The target is a virulence protein from Mycoplasmatota, possibly a single domain of it, and the starting design is an 80-residue helical minibinder.

Target sequence: MYGLVFYLKKEILMREYDQGESDYKQAYEDIRDILRHYGFHWLSNSFYFSRSINNLLQITKALQHIKSISWFKKALVSLHVFKMEDLSNFTEYIIGEE

Starting design: SMLDRLIRQTRRNQRSNVQDQRNHLAALRREARAQAGSPDAEEKARQRAEEYRMGMHFLRLRRRNLRRRLRFLRRARAAQ

A model of the two together, with the target as the first chain:
């Protein structure tokens, strides 16, 4: 199972996305739509995962696509791809009744 | 023991990384064959070259990290 996480510099994103129109939230939705096409599912913030990706080429195609996005490159602080064994959802356990 | 289990898991991950390299190269070869003679074959070849480099970058870093992890775990076991 593969994961992908990135961090964007907000000040640069606000400047570079949509020619300074400042709707930086739409930038995250654009990336989410792109990554979903390649089999990455949004988890939270800028953290994505895939259970369906079984070949590194699918990941490199996704990376090549987002690399072509000028405002993303300019705002990018870090991006990591990792392979993980398990992903467990503890949300309902934490929220659950005391 | 917990360390023995973690060492075995790390060795499995090393083998998985080798297989991931083989799969990546095989997928690239399949694309090269499918893209042969297309109107944009030269651009597709440049894209495949970049995809190769990105994949090898990931595999190389993961190989290094797995070697480091295995070394650490073996030292920890030896200290018990």
């Amino acid at each position: 199972m593969y994961g992908l996480v990135f961090y964007l510099k907000k000040e640069i994103l606000m400047r570079e996305y949509d020619q300074g129109e400042s709707d930086y939230k739409q930038a995250y939705e654009d990336i989410r739509d792109i990554l979903r096409h390649y089999g990455f599912h949004w988890l939270s913030n800028s953290f994505y995962f895939s259970r369906s990706i079984n070949n590194l080429l699918q990941i490199t195609k996704a990376l090549q696509h987002i690399k072509s996005i000028s405002w993303f490159k300019k705002a990018l602080v870090s991006l990591h791809v990792f392979k993980m064994e398990d992903l467990s959802n503890f949300t309902e356990y934490i929220i659950g009744e005391e | 023991s917990m360390l023995d289990r973690l060492i075995r898991q790390t060795r499995r991950n090393q083998r998985s990384n080798v297989q991931d390299q083989r799969n990546h190269l095989a997928a690239l070869r399949r694309e090269a064959r499918a893209q042969a003679g297309s109107p944009d074959a030269e651009e597709k070849a440049r894209q495949r070259a970049e995809e190769y480099r990105m994949g090898m970058h990931f595999l190389r870093l993961r190989r290094r990290n797995l070697r480091r992890r295995l070394r650490f775990l073996r030292r920890a076991r030896a200290a018990q």

All structures and outcomes here are computed from predictions of the interface, not measured.

Two binder helices lie against a target helix and the neighbouring strands. From the first, H24, A27, L28 and E31 gather around target L57, while D20 forms a salt bridge with target K83. From the second, E50, E51 and M54 cover the target helix from L57 to K67, F58 and L59 meet target L56, and R62 lies beside K83. Mutations are always in the binder, and each mutant is built on the running best and compared with it.

## Mutant 1: R62K

With R62K, the predicted association with the target deteriorates. Binder R62, on the second helix, rests against target K83 despite their shared positive charge. Lysine keeps that charge, but the complex can no longer be modelled with confidence. Arginine's flat, diffusely charged tip may tolerate this neighbour better.

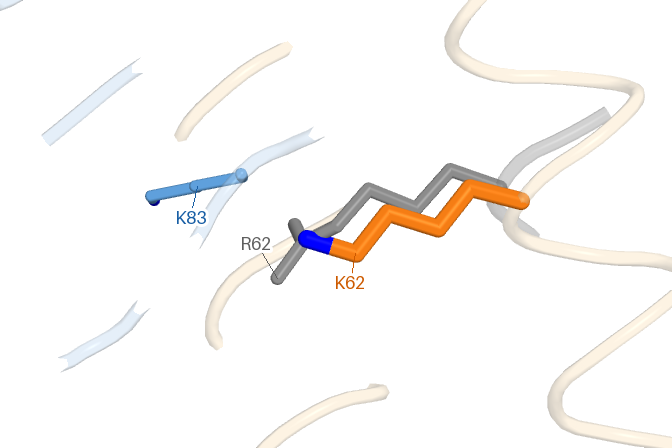
R62K beside target K83, with the old side chain in gray, the new one in orange and target residues in blue. Only one of the repeated predictions is pictured each time, with dashes for its possible hydrogen bonds; only those that persist from model to model count as bonds in the text.

## Mutant 2: Q9S+G55A

The Q9S+G55A mutant is predicted to bind less strongly than the running best. Binder Q9 only grazes target E85, and G55 sits just within reach of target L56 and T60. The mutant's placement is uncertain. Serine may be too short, or alanine's methyl group may crowd the interface, but the two effects cannot be separated.

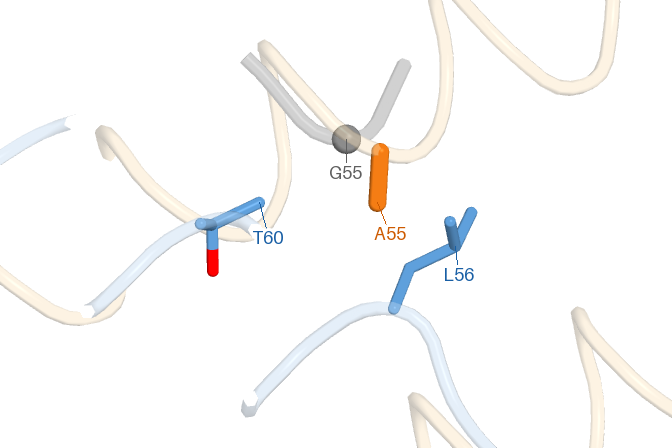
G55A with target L56 and T60.

## Mutant 3: L28D

With L28D applied, modelled binding is reduced. Binder L28 is part of the first helix's cover over target L57, and with aspartate no reliable arrangement emerges. A short, charged side chain is probably a poor substitute against this nonpolar surface.

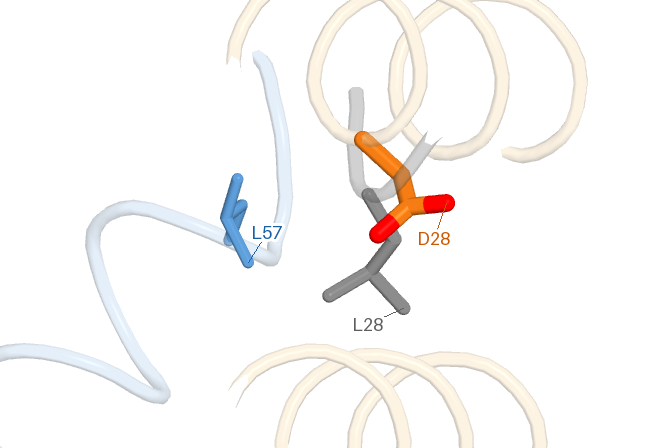
L28D with target L57.

## Mutant 4: L61D

The L61D mutant's predicted affinity increases, making it the running best. Neither leucine nor aspartate at this second-helix position touches the target consistently, so the contacts do not explain the gain. An acid might ease repulsion in this arginine-rich stretch of the binder, though that is conjecture.

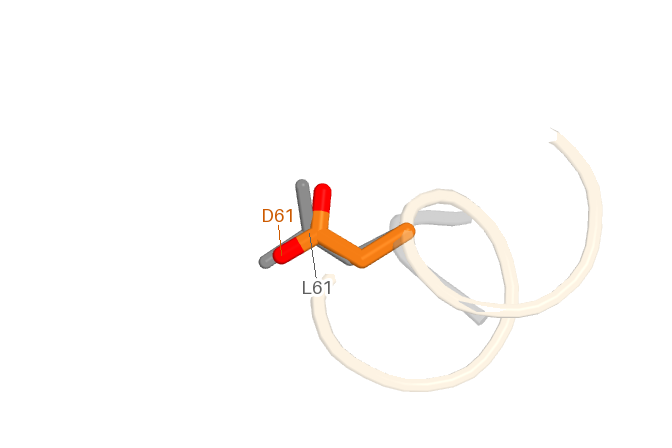
L61D, with no target residue close enough to be drawn.

## Mutant 5: L28P

Computed binding after L28P is far worse than that of the running best, and the binder's position becomes uncertain. Like aspartate, proline removes the leucine that lies against target L57. It also lacks the backbone NH needed for helical hydrogen bonding, which may explain the heavier penalty.

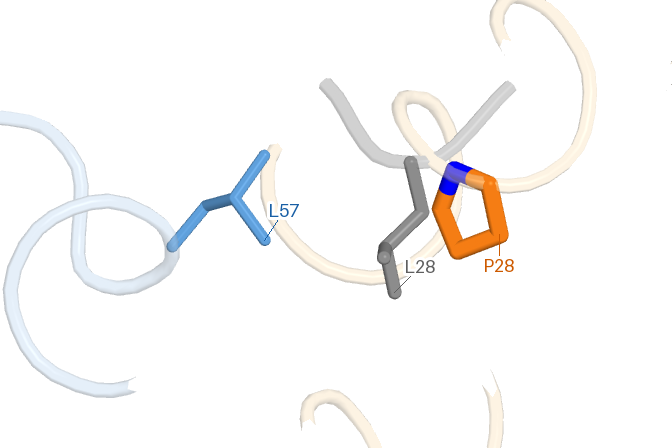
L28P with target L57.

## Mutant 6: L59R

With L59R, the modelled association weakens. Binder L59 leans on target L56, whereas arginine finds no lasting partner. Elsewhere, binder H24 trades its hydrogen bond to the target L57 backbone for one to T60, D20 gains one to target Y2, and E51 leaves L57. These shifts apparently do not make up for the lost leucine pairing.

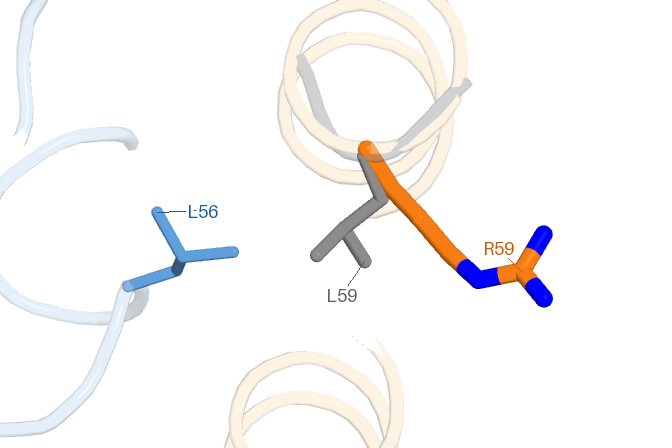
L59R with target L56.

## Mutant 7: M54I+F58Y

The M54I+F58Y mutant is expected to bind less strongly than the running best. Binder M54 spans target T60, L63 and Q64, but the shorter, branched isoleucine misses L63. Tyrosine keeps phenylalanine's contacts with target Y2, L56 and V81. Binder H24 also loses its hydrogen bond to the L57 backbone, and Q47 leaves target Q64. Either the shorter reach or the added hydroxyl could be responsible.

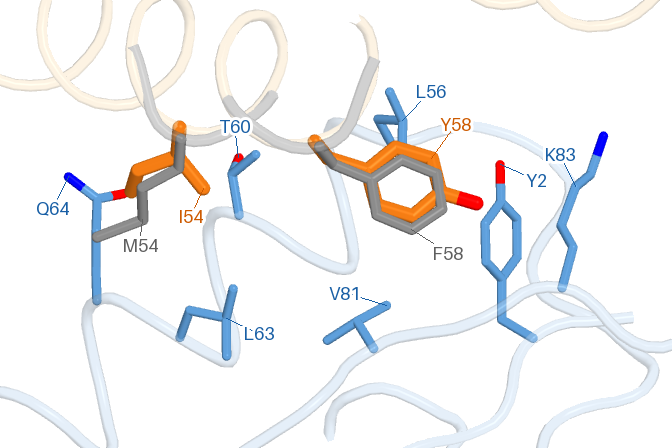
M54I+F58Y with target Y2, L56, T60, L63, Q64, V81 and K83.

## Mutant 8: D20Y

With D20Y applied, predicted binding is greatly reduced. Tyrosine is bulky and neutral, so it cannot replace the salt bridge from binder D20 to target K83, and the model finds no dependable fit. That charge pair may help anchor the first helix, especially with binder R62 so near the same lysine.

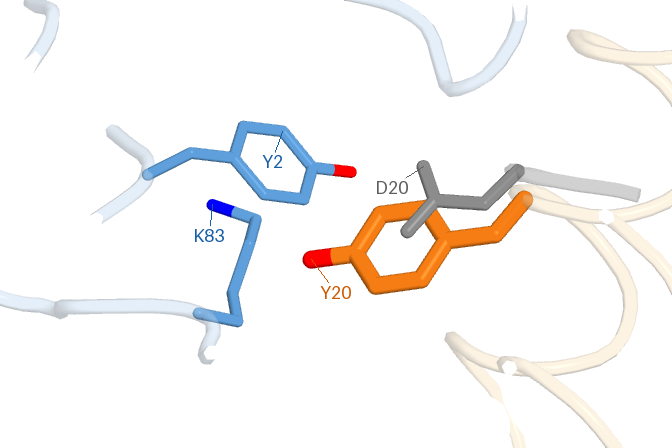
D20Y with target Y2 and K83.

## Mutant 9: E50D

The E50D mutant's computed affinity is about the same, and the running best keeps E50. Both acids form a salt bridge with target K67, whose flexible side chain presumably accommodates the shorter partner.

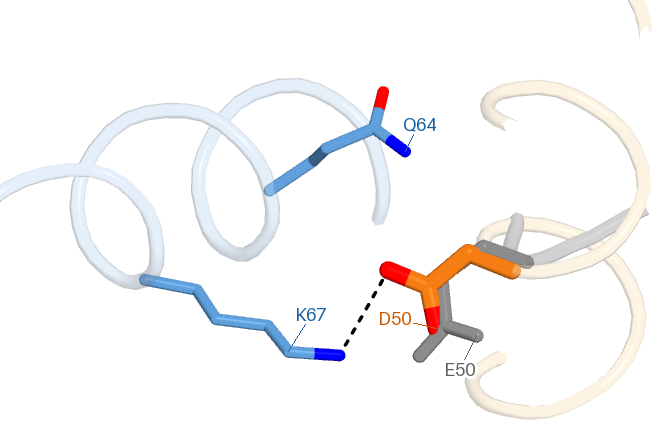
E50D with target Q64 and K67.

## Mutant 10: M54E

Predicted binding after M54E is much worse than that of the running best. Binder M54 lies across target T60, L63 and Q64, and with glutamate the docking is unresolved. Glutamate has similar reach, so the likely cost is burying a charge against uncharged residues.

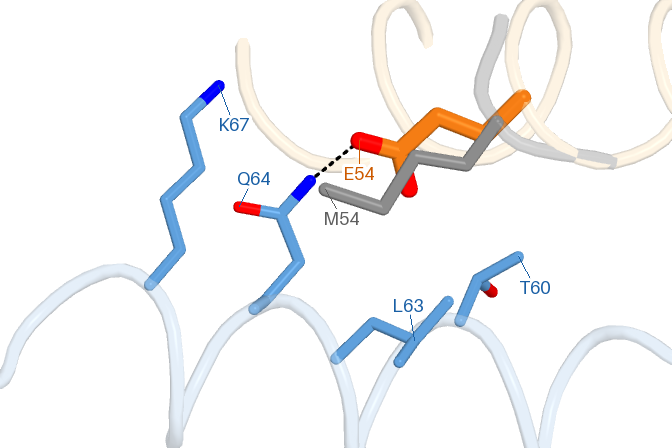
M54E with target T60, L63, Q64 and K67.

## Mutant 11: L59H

With L59H, the computed association deteriorates sharply, leaving no trustworthy model of the complex. Histidine puts a polar ring where binder L59 meets target L56. Together with L59R, this suggests that the spot prefers an aliphatic side chain, and that a rigid ring may be harder to move aside than arginine.

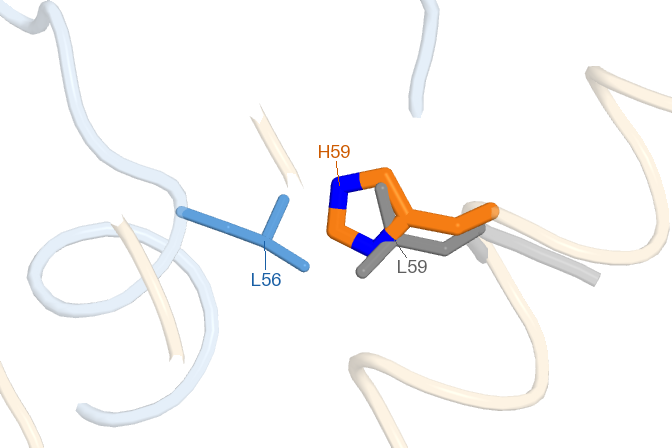
L59H with target L56.

## Mutant 12: E31M+M54I

The E31M+M54I mutant is predicted to bind far less strongly than the running best. Binder E31 touches target L57 and pairs with target K61, a salt bridge methionine cannot make. Isoleucine again shortens the side chain facing target T60, L63 and Q64. No clear binding arrangement remains, and since M54I is never tested alone, neither mutation can be singled out.

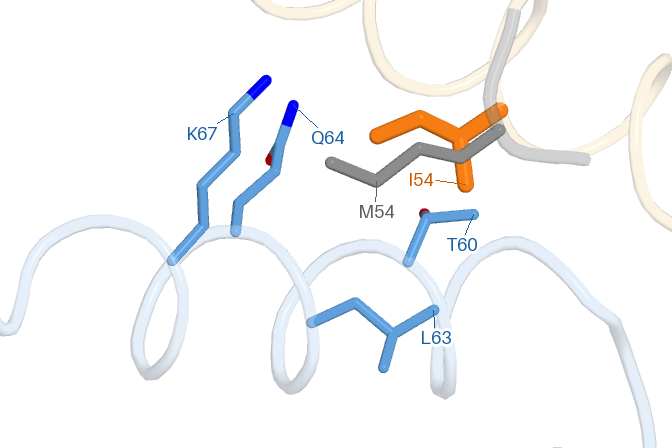
M54I with target T60, L63, Q64 and K67.

## Mutant 13: E51R

With E51R applied, modelled binding is roughly maintained, and the running best is unchanged. Binder E51 touches target L57, T60 and Q64 and forms a salt bridge with K61. Arginine gives up the bridge and L57, but lies along T60, K61 and Q64 and hydrogen-bonds to Q64. Binder E50 also gains a hydrogen bond to Q64, while E31 slips off L57. The negative charge at position 51 appears replaceable.

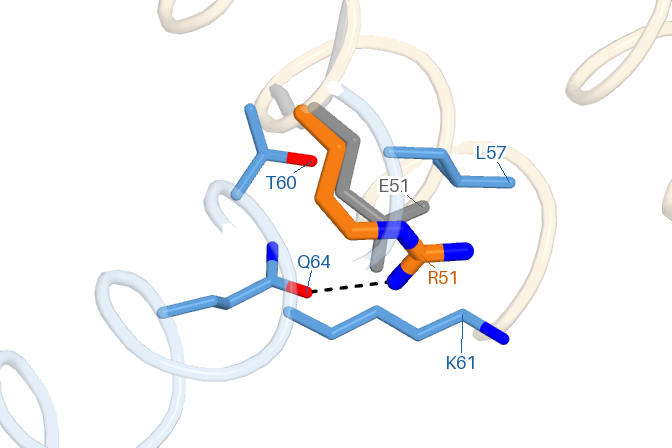
E51R with target L57, T60, K61 and Q64.

## Mutant 14: H24F

The H24F mutant's predicted affinity rises, and it becomes the running best, carrying L61D forward. Binder H24 rests on target L56 and L57 and hydrogen-bonds to the L57 backbone. Phenylalanine forfeits that bond but covers both leucines and reaches T60, while binder N23 gains a backbone hydrogen bond with target N55. Broader nonpolar contact seems to suit this patch.

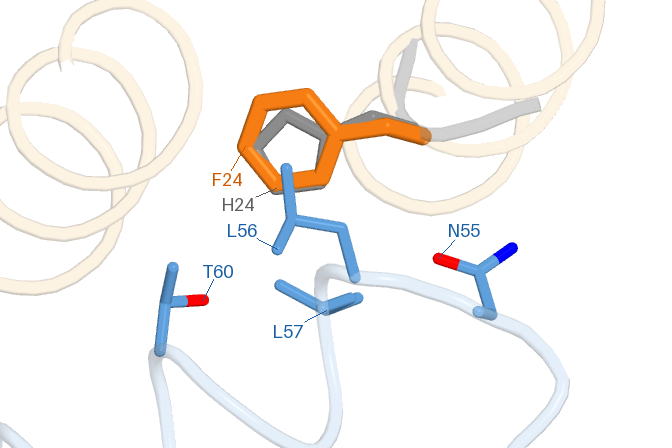
H24F with target N55, L56, L57 and T60.

## Mutant 15: Q47R

Computed binding after Q47R is on par with that of the running best, so Q47 stays. Arginine keeps glutamine's contact with target Q64 and adds a backbone hydrogen bond with it. Binder E50 also hydrogen-bonds to Q64, but F58 loses touch with target F82. Extra polar contacts here bring no evident net benefit.

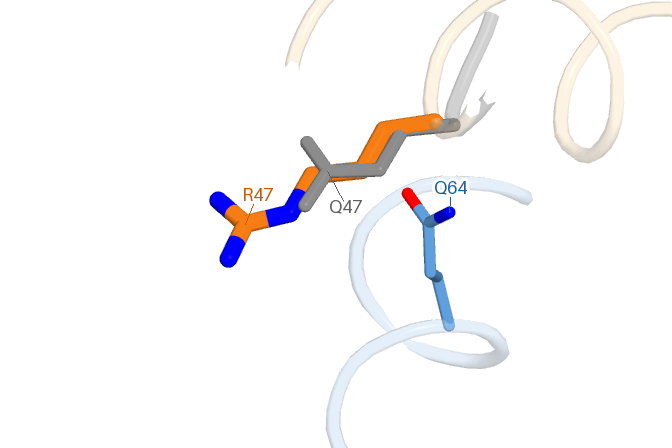
Q47R with target Q64.

## Mutant 16: E50W+E51W

With E50W+E51W, the predicted association improves, and this mutant becomes the running best. The binder's glutamates formed salt bridges with target K67 and K61, respectively. In their place, W50 covers target L63, Q64 and K67, and W51 covers L57, T60, K61 and Q64, with a hydrogen bond to Q64. Binder M54 loses contact with L63. Broad rings against the helix and the lysines' hydrocarbon stems plausibly outweigh both bridges, although neither tryptophan is tested alone.

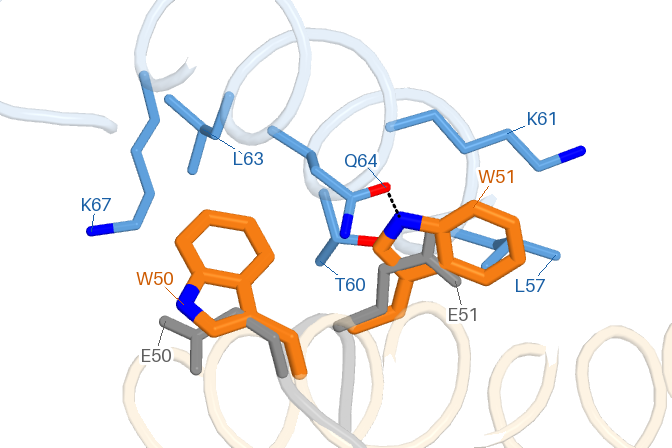
E50W+E51W with target L57, T60, K61, L63, Q64 and K67.

## What the target wants

The best design overall carries H24F+E50W+E51W+L61D. It is predicted to bind far better than the start, with a confidently modelled interface.

Final design: SMLDRLIRQTRRNQRSNVQDQRNFLAALRREARAQAGSPDAEEKARQRAWWYRMGMHFLRDRRRNLRRRLRFLRRARAAQ

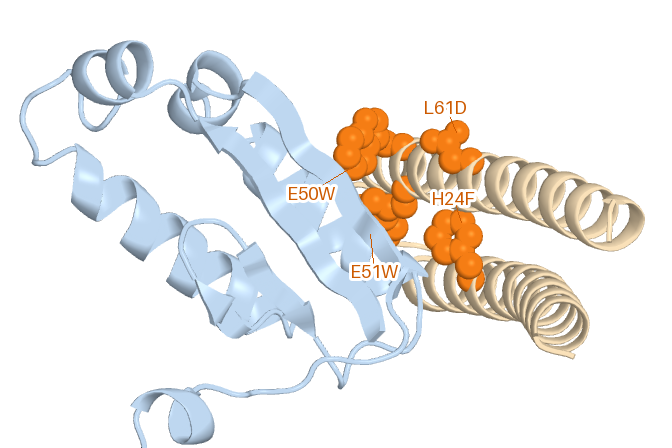
The final complex, with the target in pale blue, the binder in pale orange and side chains that differ from the start as orange spheres.

The predictions favor nonpolar cover over the target helix: phenylalanine at binder position 24 and leucines at 28 and 59 around target L56 and L57, with the tryptophan pair at 50 and 51 extending toward K67. Binder M54 against target T60, and F58 against Y2, L56, V81 and F82, complete that surface.

Around it, they favor keeping binder D20 paired with target K83, arginine over lysine at 62, and aspartate at 61, away from direct contact. Binder E31 retains its bridge to target K61, though its contribution is never isolated.

The predictions disfavor charged or polar replacements at binder positions 28, 54 and 59, proline at 28, and tyrosine in place of the acid at 20. Changing only the polar side chain at 47, 50 or 51 makes little computed difference in the mutants tried.